Antibody Fv mutants against a Bacillaceae spore germination domain protein

The target was the bacterial spore germination immunoglobulin-like domain-containing protein from Bacillaceae.

Target sequence: MKKAFMIISTVFILSACGNQPDKASDPITETTHDVYANFQNVDIQLENNQAIITGNVNASNDEFYFQVEQEDHILKEEEKVTVDGEWSDFSFRIDITDEMKELDEVVIVKMYTKGEDGKIINPNYIPLDLKEV

Starting Fv, with VH and VL each numbered sequentially: VH: QVQLVQSGAEVKKPGASVKVSCKASGYIFEVRYIHWVRQAPGQGLEWMGRIFIALGITKYAPRLQDRVTMTRDTSTSTVYMELSSLRSEDTAVYYCARFKNNKGGLAYWGQGTTVTVSS VL: DVVMTQSPLSLPVTLGQPASISCKSSQSLTPSLGRTLLNWFQQRPGQSPRRLIYEASNRASGVPDRFSGSGSGTDFTLKISRVEAEDVGVYYCMQTRANPKTFGQGTRLEIK

The two are predicted to dock like this:
């Protein structure tokens, strides 16, 4: 039999270990304790002074969060998005402000989940190009 | 605690290149920007550019954009600044620096790297 | 580029007396509905710069309360209510509204 390189197991372990605090990921507590959020098909549309973010997510706790930043400044505080099932469709909106357009810095949408200790896990970063008209 | 530790001093000849490293610790490296600022002897501070680590997106000062390259290695939590076609006026202390989350400005600074360009 | 102009460039001060440093920008540092993107730094001899003030008037953590910043738009001031020997160094303002980020020329504070 070919060696099972167990890409899924390795990815889960690495993803689980990224923000997990300790050795709690030992074999006895295998994948039932992994916290993750994976994103696909992320699309951005600009409409009515809003950015509309859509895509698919596979989140272990049926939820993820997003936050909007520009040059390390939080422009929109964390917001929870609840999803239903594996690779669920998601959609959320971000108001586009005059400040975002005036600064010569990219606006970053951060999407992530949280472990039980509240630490950010699996952050995904999406730049908004607000200079295009 | 946040720390930015830079590589050691360099002596270069005009026309050469220099690559300065900045190793970050005490925070999640990918989620932040790293800026580079230099200071010629007896002179003020000059912003050179910055890089957003997660995406490798850079912005350079226009005066330097043809000669400066900023890169990162997330596996070692290290940012690099490379300056090519060195001139004597590039002699300076080079700093990496970082904003504090949600409290703008350059809150954290490396110790500086002296680069001397002489014939 | 946004030009930052400091005055004075040299500031001799008697211990215990107040000091005041002006910084003027060639463009407003307050975007519409936004923060004032002006910072103050202290650089002691032989050291890396240290941030004193962010967003024009907010004191950074660990900075003594004898330091204060004020101003808006294009005119900004750093004040030291009572100068101490450890305050010797060069003070810089910096704008982060526009790229390139730019600094003032620096004000050298000395004890006379």
């Amino acid at each position: 039999m070919k060696k099972a390189f167990m890409i899924i197991s390795t990815v889960f372990i690495l993803s689980a270990c990224g923000n997990q605090p300790d050795k709690a990921s030992d074999p006895i507590t295998e994948t039932t304790h992994d916290v993750y959020a994976n994103f696909q098909n992320v699309d951005i549309q600009l409409e009515n002074n809003q950015a509309i973010i859509t895509g698919n997510v596979n989140a272990s706790n049926d939820e993820f969060y997003f936050q909007v930043e520009q040059e390390d400044h939080i422009l929109k505080e964390e917001e929870k998005v609840t999803v239903d099932g594996e690779w669920s469709d998601f959609s959320f909106r971000i108001d586009i402000t005059d400040e975002m357009k005036e600064l010569d810095e990219v606006v970053i949408v951060k999407m992530y989940t949280k472990g039980e200790d509240g630490k950010i896990i699996n952050p995904n970063y999406i730049p908004l190009d607000l200079k295009e008209v | 605690q946040v720390q930015l530790v830079q590589s050691g001093a360099e002596v270069k000849k005009p026309g050469a290149s220099v690559k300065v490293s900045c190793k970050a610790s005490g925070y999640i490296f990918e989620v932040r920007y790293i800026h580079w600022v230099r200071q010629a002897p007896g002179q003020g501070l000059e912003w050179m550019g910055r890089i957003f680590i997660a995406l490798g997106i850079t912005k350079y000062a226009p005066r330097l954009q043809d000669r400066v390259t900023m890169t990162r290695d997330t596996s070692t939590s290290t940012v690099y600044m490379e300056l090519s076609s060195l001139r004597s006026e590039d002699t300076a202390v080079y700093y990496c620096a970082r904003f504090k989350n949600n409290k703008g400005g350059l809150a954290y600074w490396g110790q500086g790297t002296t680069v001397t360009v002489s014939s | 580029d946004v030009v930052m102009t400091q005055s004075p460039l040299s500031l001799p001060v008697t211990l215990g007396q107040p000091a005041s440093i002006s910084c003027k920008s060639s463009q407003s540092l307050t975007p519409s509905l936004g923060r004032t993107l002006l910072n103050w730094f202290q650089q002691r001899p032989g050291q890396s710069p240290r941030r004193l003030i962010y967003e024009a008037s907010n004191r950074a953590s660990g900075v003594p309360d004898r330091f204060s910043g004020s101003g808006s738009g294009t005119d900004f001031t750093l004040k030291i209510s009572r100068v101490e020997a450890e305050d010797v160094g060069v003070y810089y303002c910096m704008q982060t509204r526009a790229n390139p980020k730019t600094f003032g020329q620096g004000t050298r504070l000395e004890i006379k």

All structures and binding changes here were predicted by computation, and none was measured.

1. The first mutant paired VH F52N with VL R35L, and computed binding went down sharply from the starting baseline. VH Phe52 had rested against target Ile108 and Tyr125, while VL Arg35 had formed a salt bridge with target Glu99 and both packed against and hydrogen-bonded to His73. The mutant could not be placed reliably on the target. Losing the aromatic ring, the positive charge or both was the likely cause.

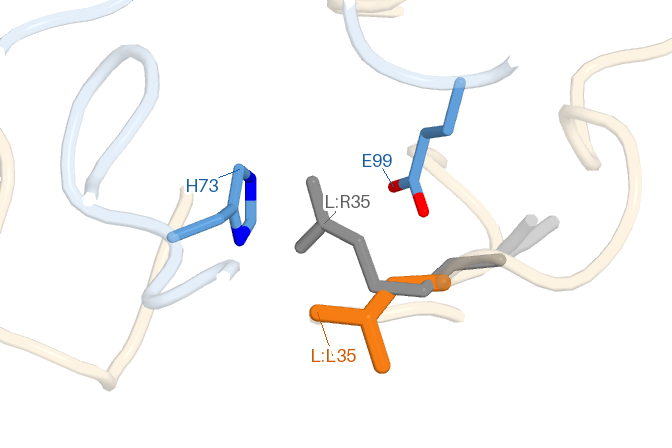
VL R35L near target His73 and Glu99, with the old side chain in gray, the new one in orange and target residues in blue. Here and below, any dashes link polar atoms that lie close in one sampled model; the text counts only contacts that most of the models share.

2. With VH N102D and VL P31V, computed binding held about level, and the baseline stayed. VH Asp102 still touched target Ile74 but lacked the asparagine's hydrogen bonds to Asp72, His73 and Ile74. VL Val31 packed against target Glu99 and Leu103, whereas proline had only grazed the surface. The binder also shifted, and VL Arg97 gained contacts. A loss in VH may have cancelled a gain in VL.

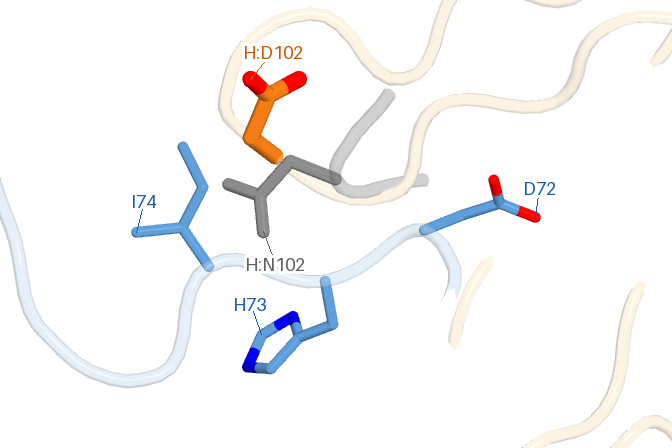
VH N102D beside target Asp72, His73 and Ile74.

3. Combining VL R35S and VL N99H sent computed binding far down. Serine could not offer the charge or reach that VL Arg35 had brought to target Glu99 and His73. Histidine replaced an amide that had hydrogen-bonded to target Glu105 and the Asp104 backbone. No dependable model of the complex emerged, and the damage could not be divided between the mutations.

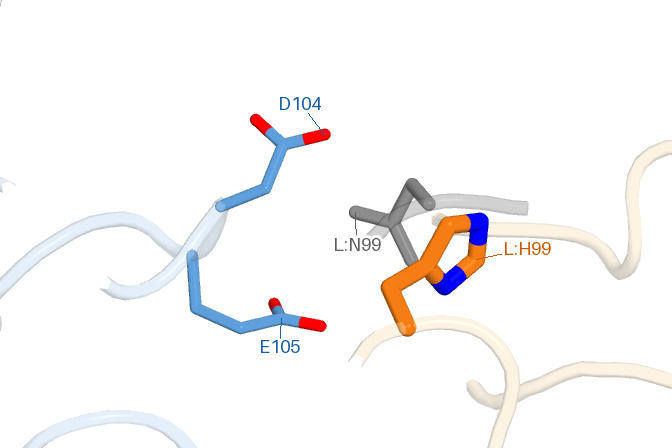
VL N99H with target Asp104 and Glu105.

4. VH E30S came with VL R35I, and computed binding went down. VH Glu30 had only brushed target Tyr125, so removing the well-connected VL Arg35 seemed the likelier cause, although the mutant's placement was uncertain. Leucine, serine and isoleucine at VL position 35 had now each appeared in a poorer mutant, always alongside another mutation.

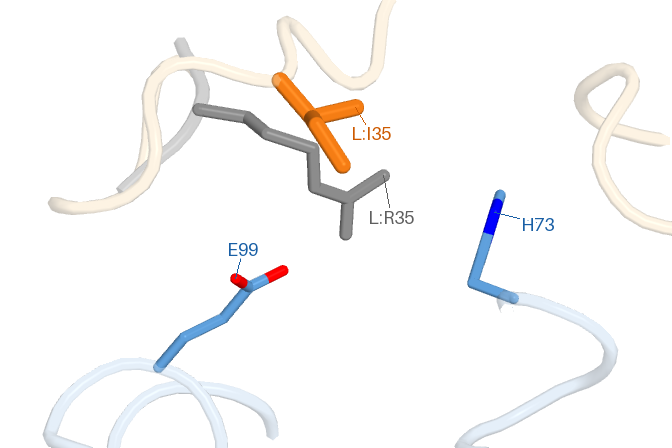
VL R35I next to target His73 and Glu99.

5. For VH K59D plus VL S32D, computed binding dropped steeply. VH Lys59 had paired with target Asp104, and VL Ser32 had hydrogen-bonded to target Glu102 through both backbone and side chain. The mutant gave no trustworthy bound structure, but putting a carboxylate opposite each of these acidic residues would be expected to cause repulsion.

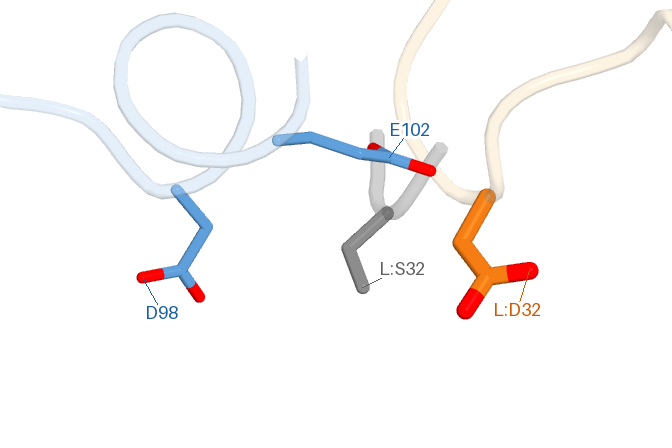
VL S32D with target Asp98 and Glu102.

6. VH F99Y and VL L33S took computed binding up, and this mutant became the baseline. VH Tyr99 kept the ring's packing against target Glu71 and Asp72 and added a hydrogen bond to Glu71. VL Ser33 lay against target Glu99 and hydrogen-bonded to it, where leucine had made little contact. Each mutation offered a hydroxyl to an acidic surface, a plausible reason for the gain.

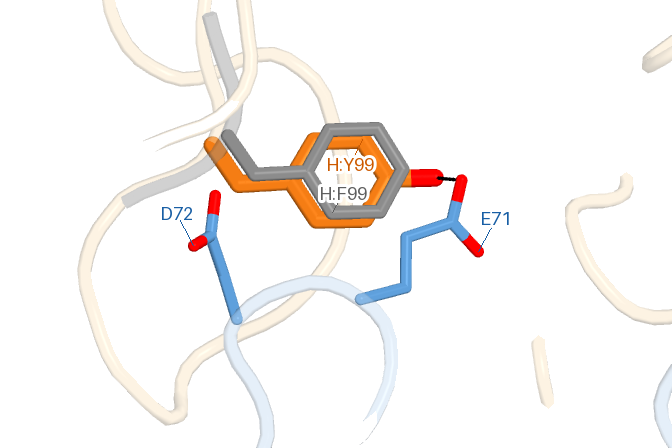
VH F99Y beside target Glu71 and Asp72.

7. When VH A54Q and VL P31V were added, computed binding went up, and both were carried forward. VH Gln54 leaned on target Tyr125 as alanine had. VL Val31 replaced proline's glancing contacts with packing against target Glu99 and Leu103. As in mutant 2, VL Arg97 gained contact with target Leu103 and a hydrogen bond to the Glu102 backbone. That repetition suggested valine helped seat the VL loops, though the glutamine may also have contributed.

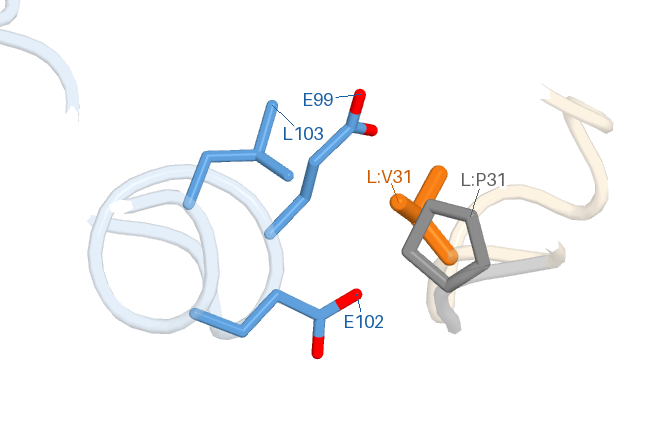
VL P31V near target Glu99, Glu102 and Leu103, with the old binder laid onto the new pose.

8. The mutant carrying VH R32V and VH L55W brought computed binding down. VH Arg32 had formed salt bridges with target Glu69 and Asp72, despite the like charge of nearby Lys110, whereas valine made no lasting contact. VH Leu55 had fitted against target Tyr125 and Pro127, but the larger tryptophan only skimmed Tyr125. Either loss could have mattered, and extra bulk did not bring extra contact.

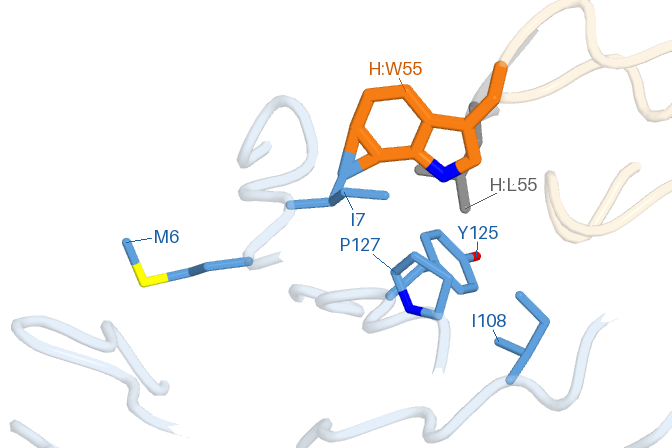
VH L55W among target residues including Ile108, Tyr125 and Pro127.

9. With VH K100G and VH N102I, computed binding fell a long way. VH position 100 hardly touched target Asp72 before or after. VH Ile102 lost the asparagine's hydrogen bonds and its packing against target Ile74, and the binder moved. Aspartate had at least kept that packing in mutant 2, so a branched, nonpolar side chain may have fitted poorly. Glycine may also have loosened CDR-H3.

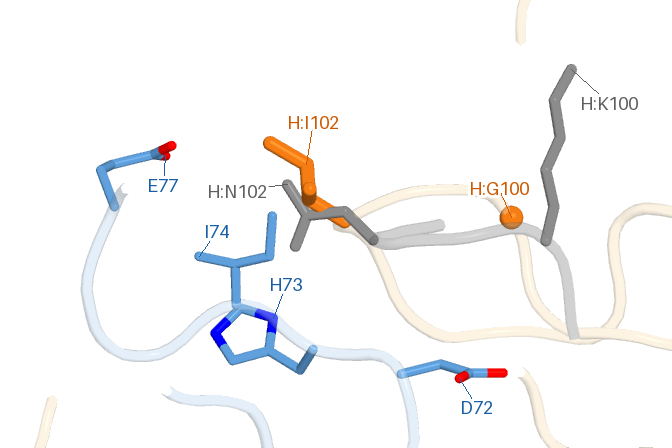
VH N102I and VH K100G with target Asp72, His73, Ile74 and Glu77.

10. Next were VH Y27W and VL V31A, for which computed binding went down. VH Tyr27 had hydrogen-bonded to the backbone of target Ile120, while tryptophan found no stable partner. VL Ala31 still met target Glu99 but no longer reached Leu103. New contacts elsewhere, including a salt bridge from VL Arg35 to target Asp72, apparently did not compensate.

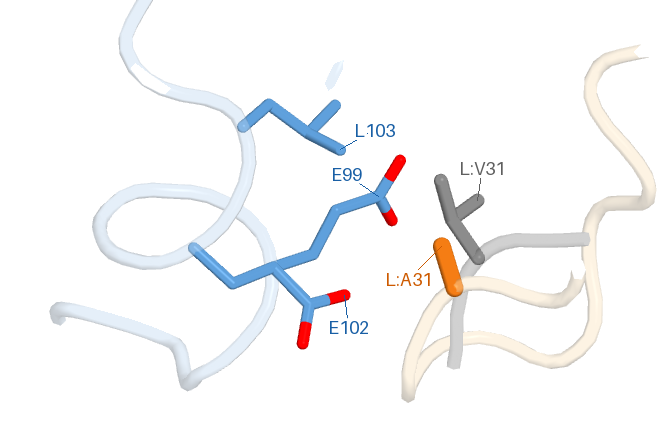
VL V31A near target Glu99, Glu102 and Leu103.

11. VH Y99F together with VL T36I left computed binding essentially unchanged, and neither was kept. VH Phe99 gave up the hydrogen bond to target Glu71 but still packed against Glu71 and Asp72. VL position 36 had no consistent target contact in either form. The tyrosine hydroxyl therefore looked dispensable, hinting that VL L33S had mattered more in mutant 6.

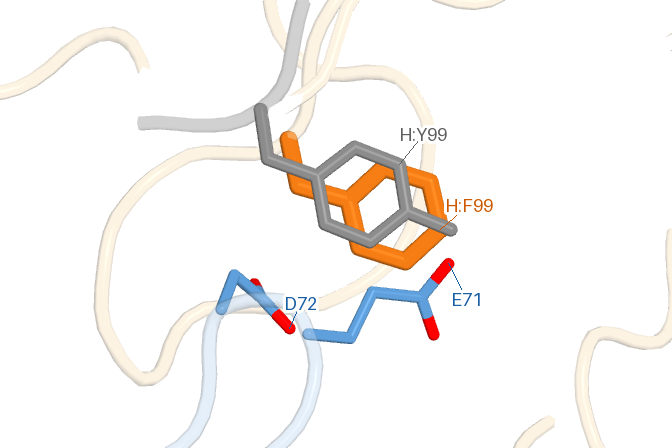
VH Y99F beside target Glu71 and Asp72.

12. Introducing VH K103Y and VL V31N moved computed binding down. VH Tyr103 reached target His73 and hydrogen-bonded to Glu99, where lysine had only grazed Asp72. VL Asn31 also bonded to target Glu99 but lacked valine's packing there and against Leu103. Meanwhile, VH Asn102 lost its hydrogen bonds to target His73 and the Ile74 backbone. The new interactions seemed to be worth less than those that disappeared.

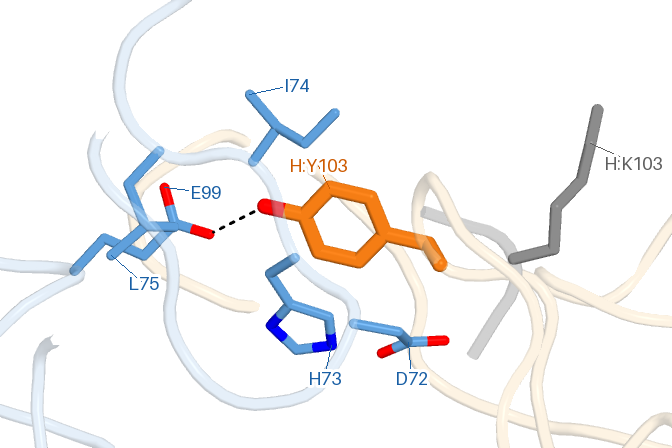
VH K103Y with target Asp72, His73, Ile74, Leu75 and Glu99.

13. After VH Y33N and VH F52Y, computed binding went down. VH Asn33 traded the ring's packing against target Glu71 for a hydrogen bond to Asp72. VH Tyr52 held on to target Ile108 but lost Tyr125, and the binder shifted. Reduced aromatic packing at either position could explain the decline.

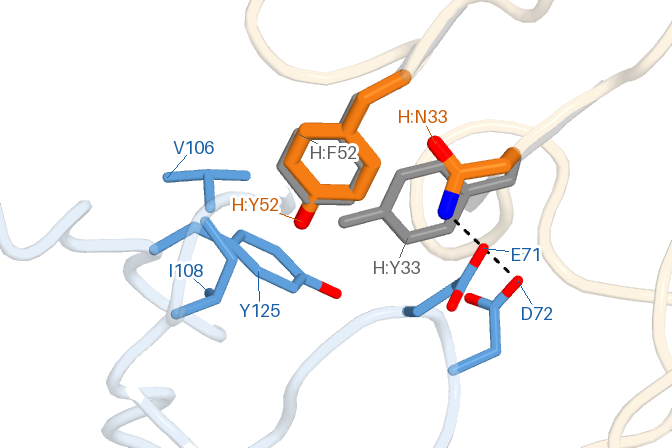
VH Y33N and VH F52Y near target Glu71, Asp72, Val106, Ile108 and Tyr125.

14. VH V31D was paired with VH R50N, and computed binding went up, making this the baseline. VH Val31 had lacked a steady contact in the previous baseline, whereas aspartate formed a salt bridge with target Lys110 and packed against and hydrogen-bonded to Tyr125. VH Asn50 exchanged arginine's salt bridge with target Glu105 for hydrogen bonds to Glu71 and Glu105. Unlike those in mutant 5, this aspartate had a positive partner, which probably helped, though its effect was not isolated.

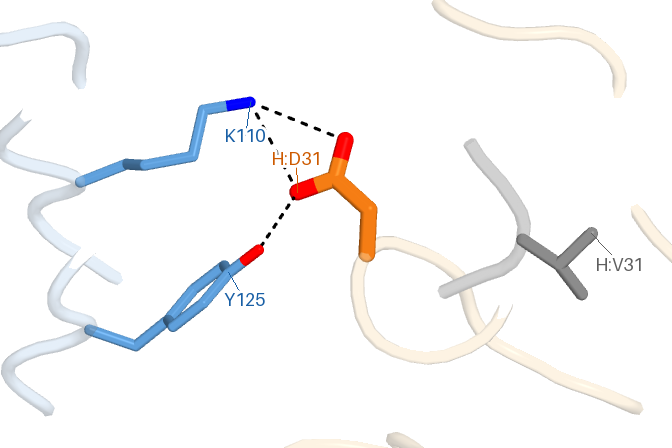
VH V31D with target Lys110 and Tyr125, with the old binder laid onto the new pose.

15. With VH Y33E and VH Y99D, computed binding went down. Both tyrosines had lain against target Glu71 and Asp72. Some packing survived, but VH Glu33 now sat near target Glu105 and VH Asp99 near target Glu71, bringing like charges together. VH Arg32 also lost its salt bridge to target Asp72. Repulsion and the loss of the rings were both plausible causes.

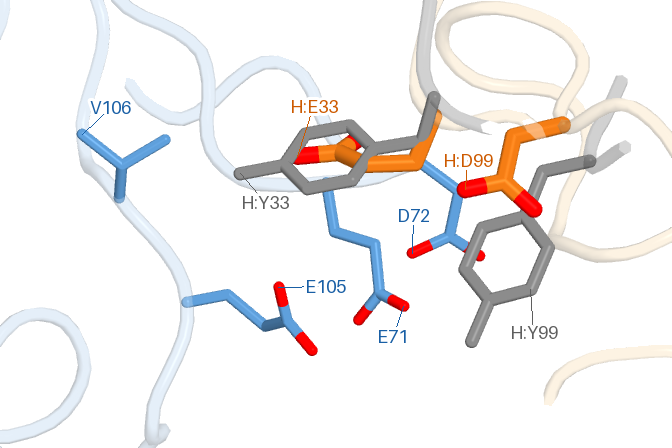
VH Y33E and VH Y99D among target Glu71, Asp72, Glu105 and Val106.

The best design overall was mutant 14, with computed binding far above the start. It carried VH V31D, R50N, A54Q and F99Y, along with VL P31V and L33S.

Its sequence: VH: QVQLVQSGAEVKKPGASVKVSCKASGYIFEDRYIHWVRQAPGQGLEWMGNIFIQLGITKYAPRLQDRVTMTRDTSTSTVYMELSSLRSEDTAVYYCARYKNNKGGLAYWGQGTTVTVSS VL: DVVMTQSPLSLPVTLGQPASISCKSSQSLTVSSGRTLLNWFQQRPGQSPRRLIYEASNRASGVPDRFSGSGSGTDFTLKISRVEAEDVGVYYCMQTRANPKTFGQGTRLEIK

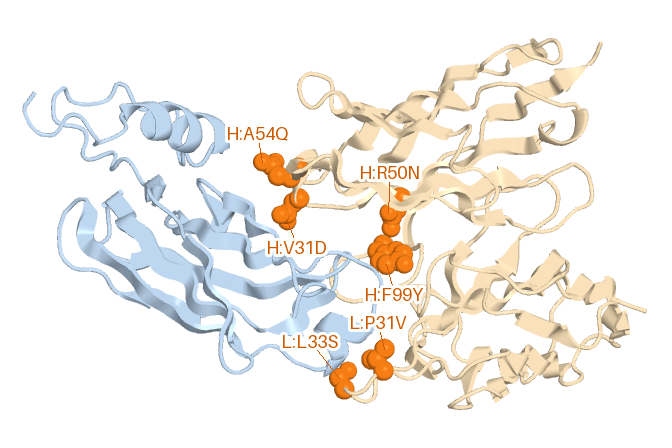
The whole final complex, with the target in pale blue, the binder in pale orange and side chains that differ from the start as orange spheres.

Because mutations came in pairs, the preferences at single positions remained inferences. Across the target's largely acidic site, the predictions favored hydrogen-bond donors and well-placed positive charges. These included VH Arg32 at target Glu69 and Asp72, VH Lys59 at target Asp104, VL Arg35 and Ser33 at target Glu99, and VL Ser32 at target Glu102. VH Asn50, VL Asn99 and the unvaried VL Lys101 met target Glu105, while VH Asn102 supplied a compact polar residue along target Asp72 to Ile74.

For packing, the predictions favored aromatic rings at VH positions 33 and 99 over target Glu71 and Asp72, and VH Phe52, Gln54 and Leu55 on the target's Ile108, Tyr125 and Pro127 patch. Valine suited VL position 31 near target Glu99, and aspartate suited VH position 31 opposite target Lys110. The predictions weighed against placing carboxylates opposite the target's own, removing VL Arg35 or VH Arg32, enlarging VH Leu55, and trading established packing for a new hydrogen bond.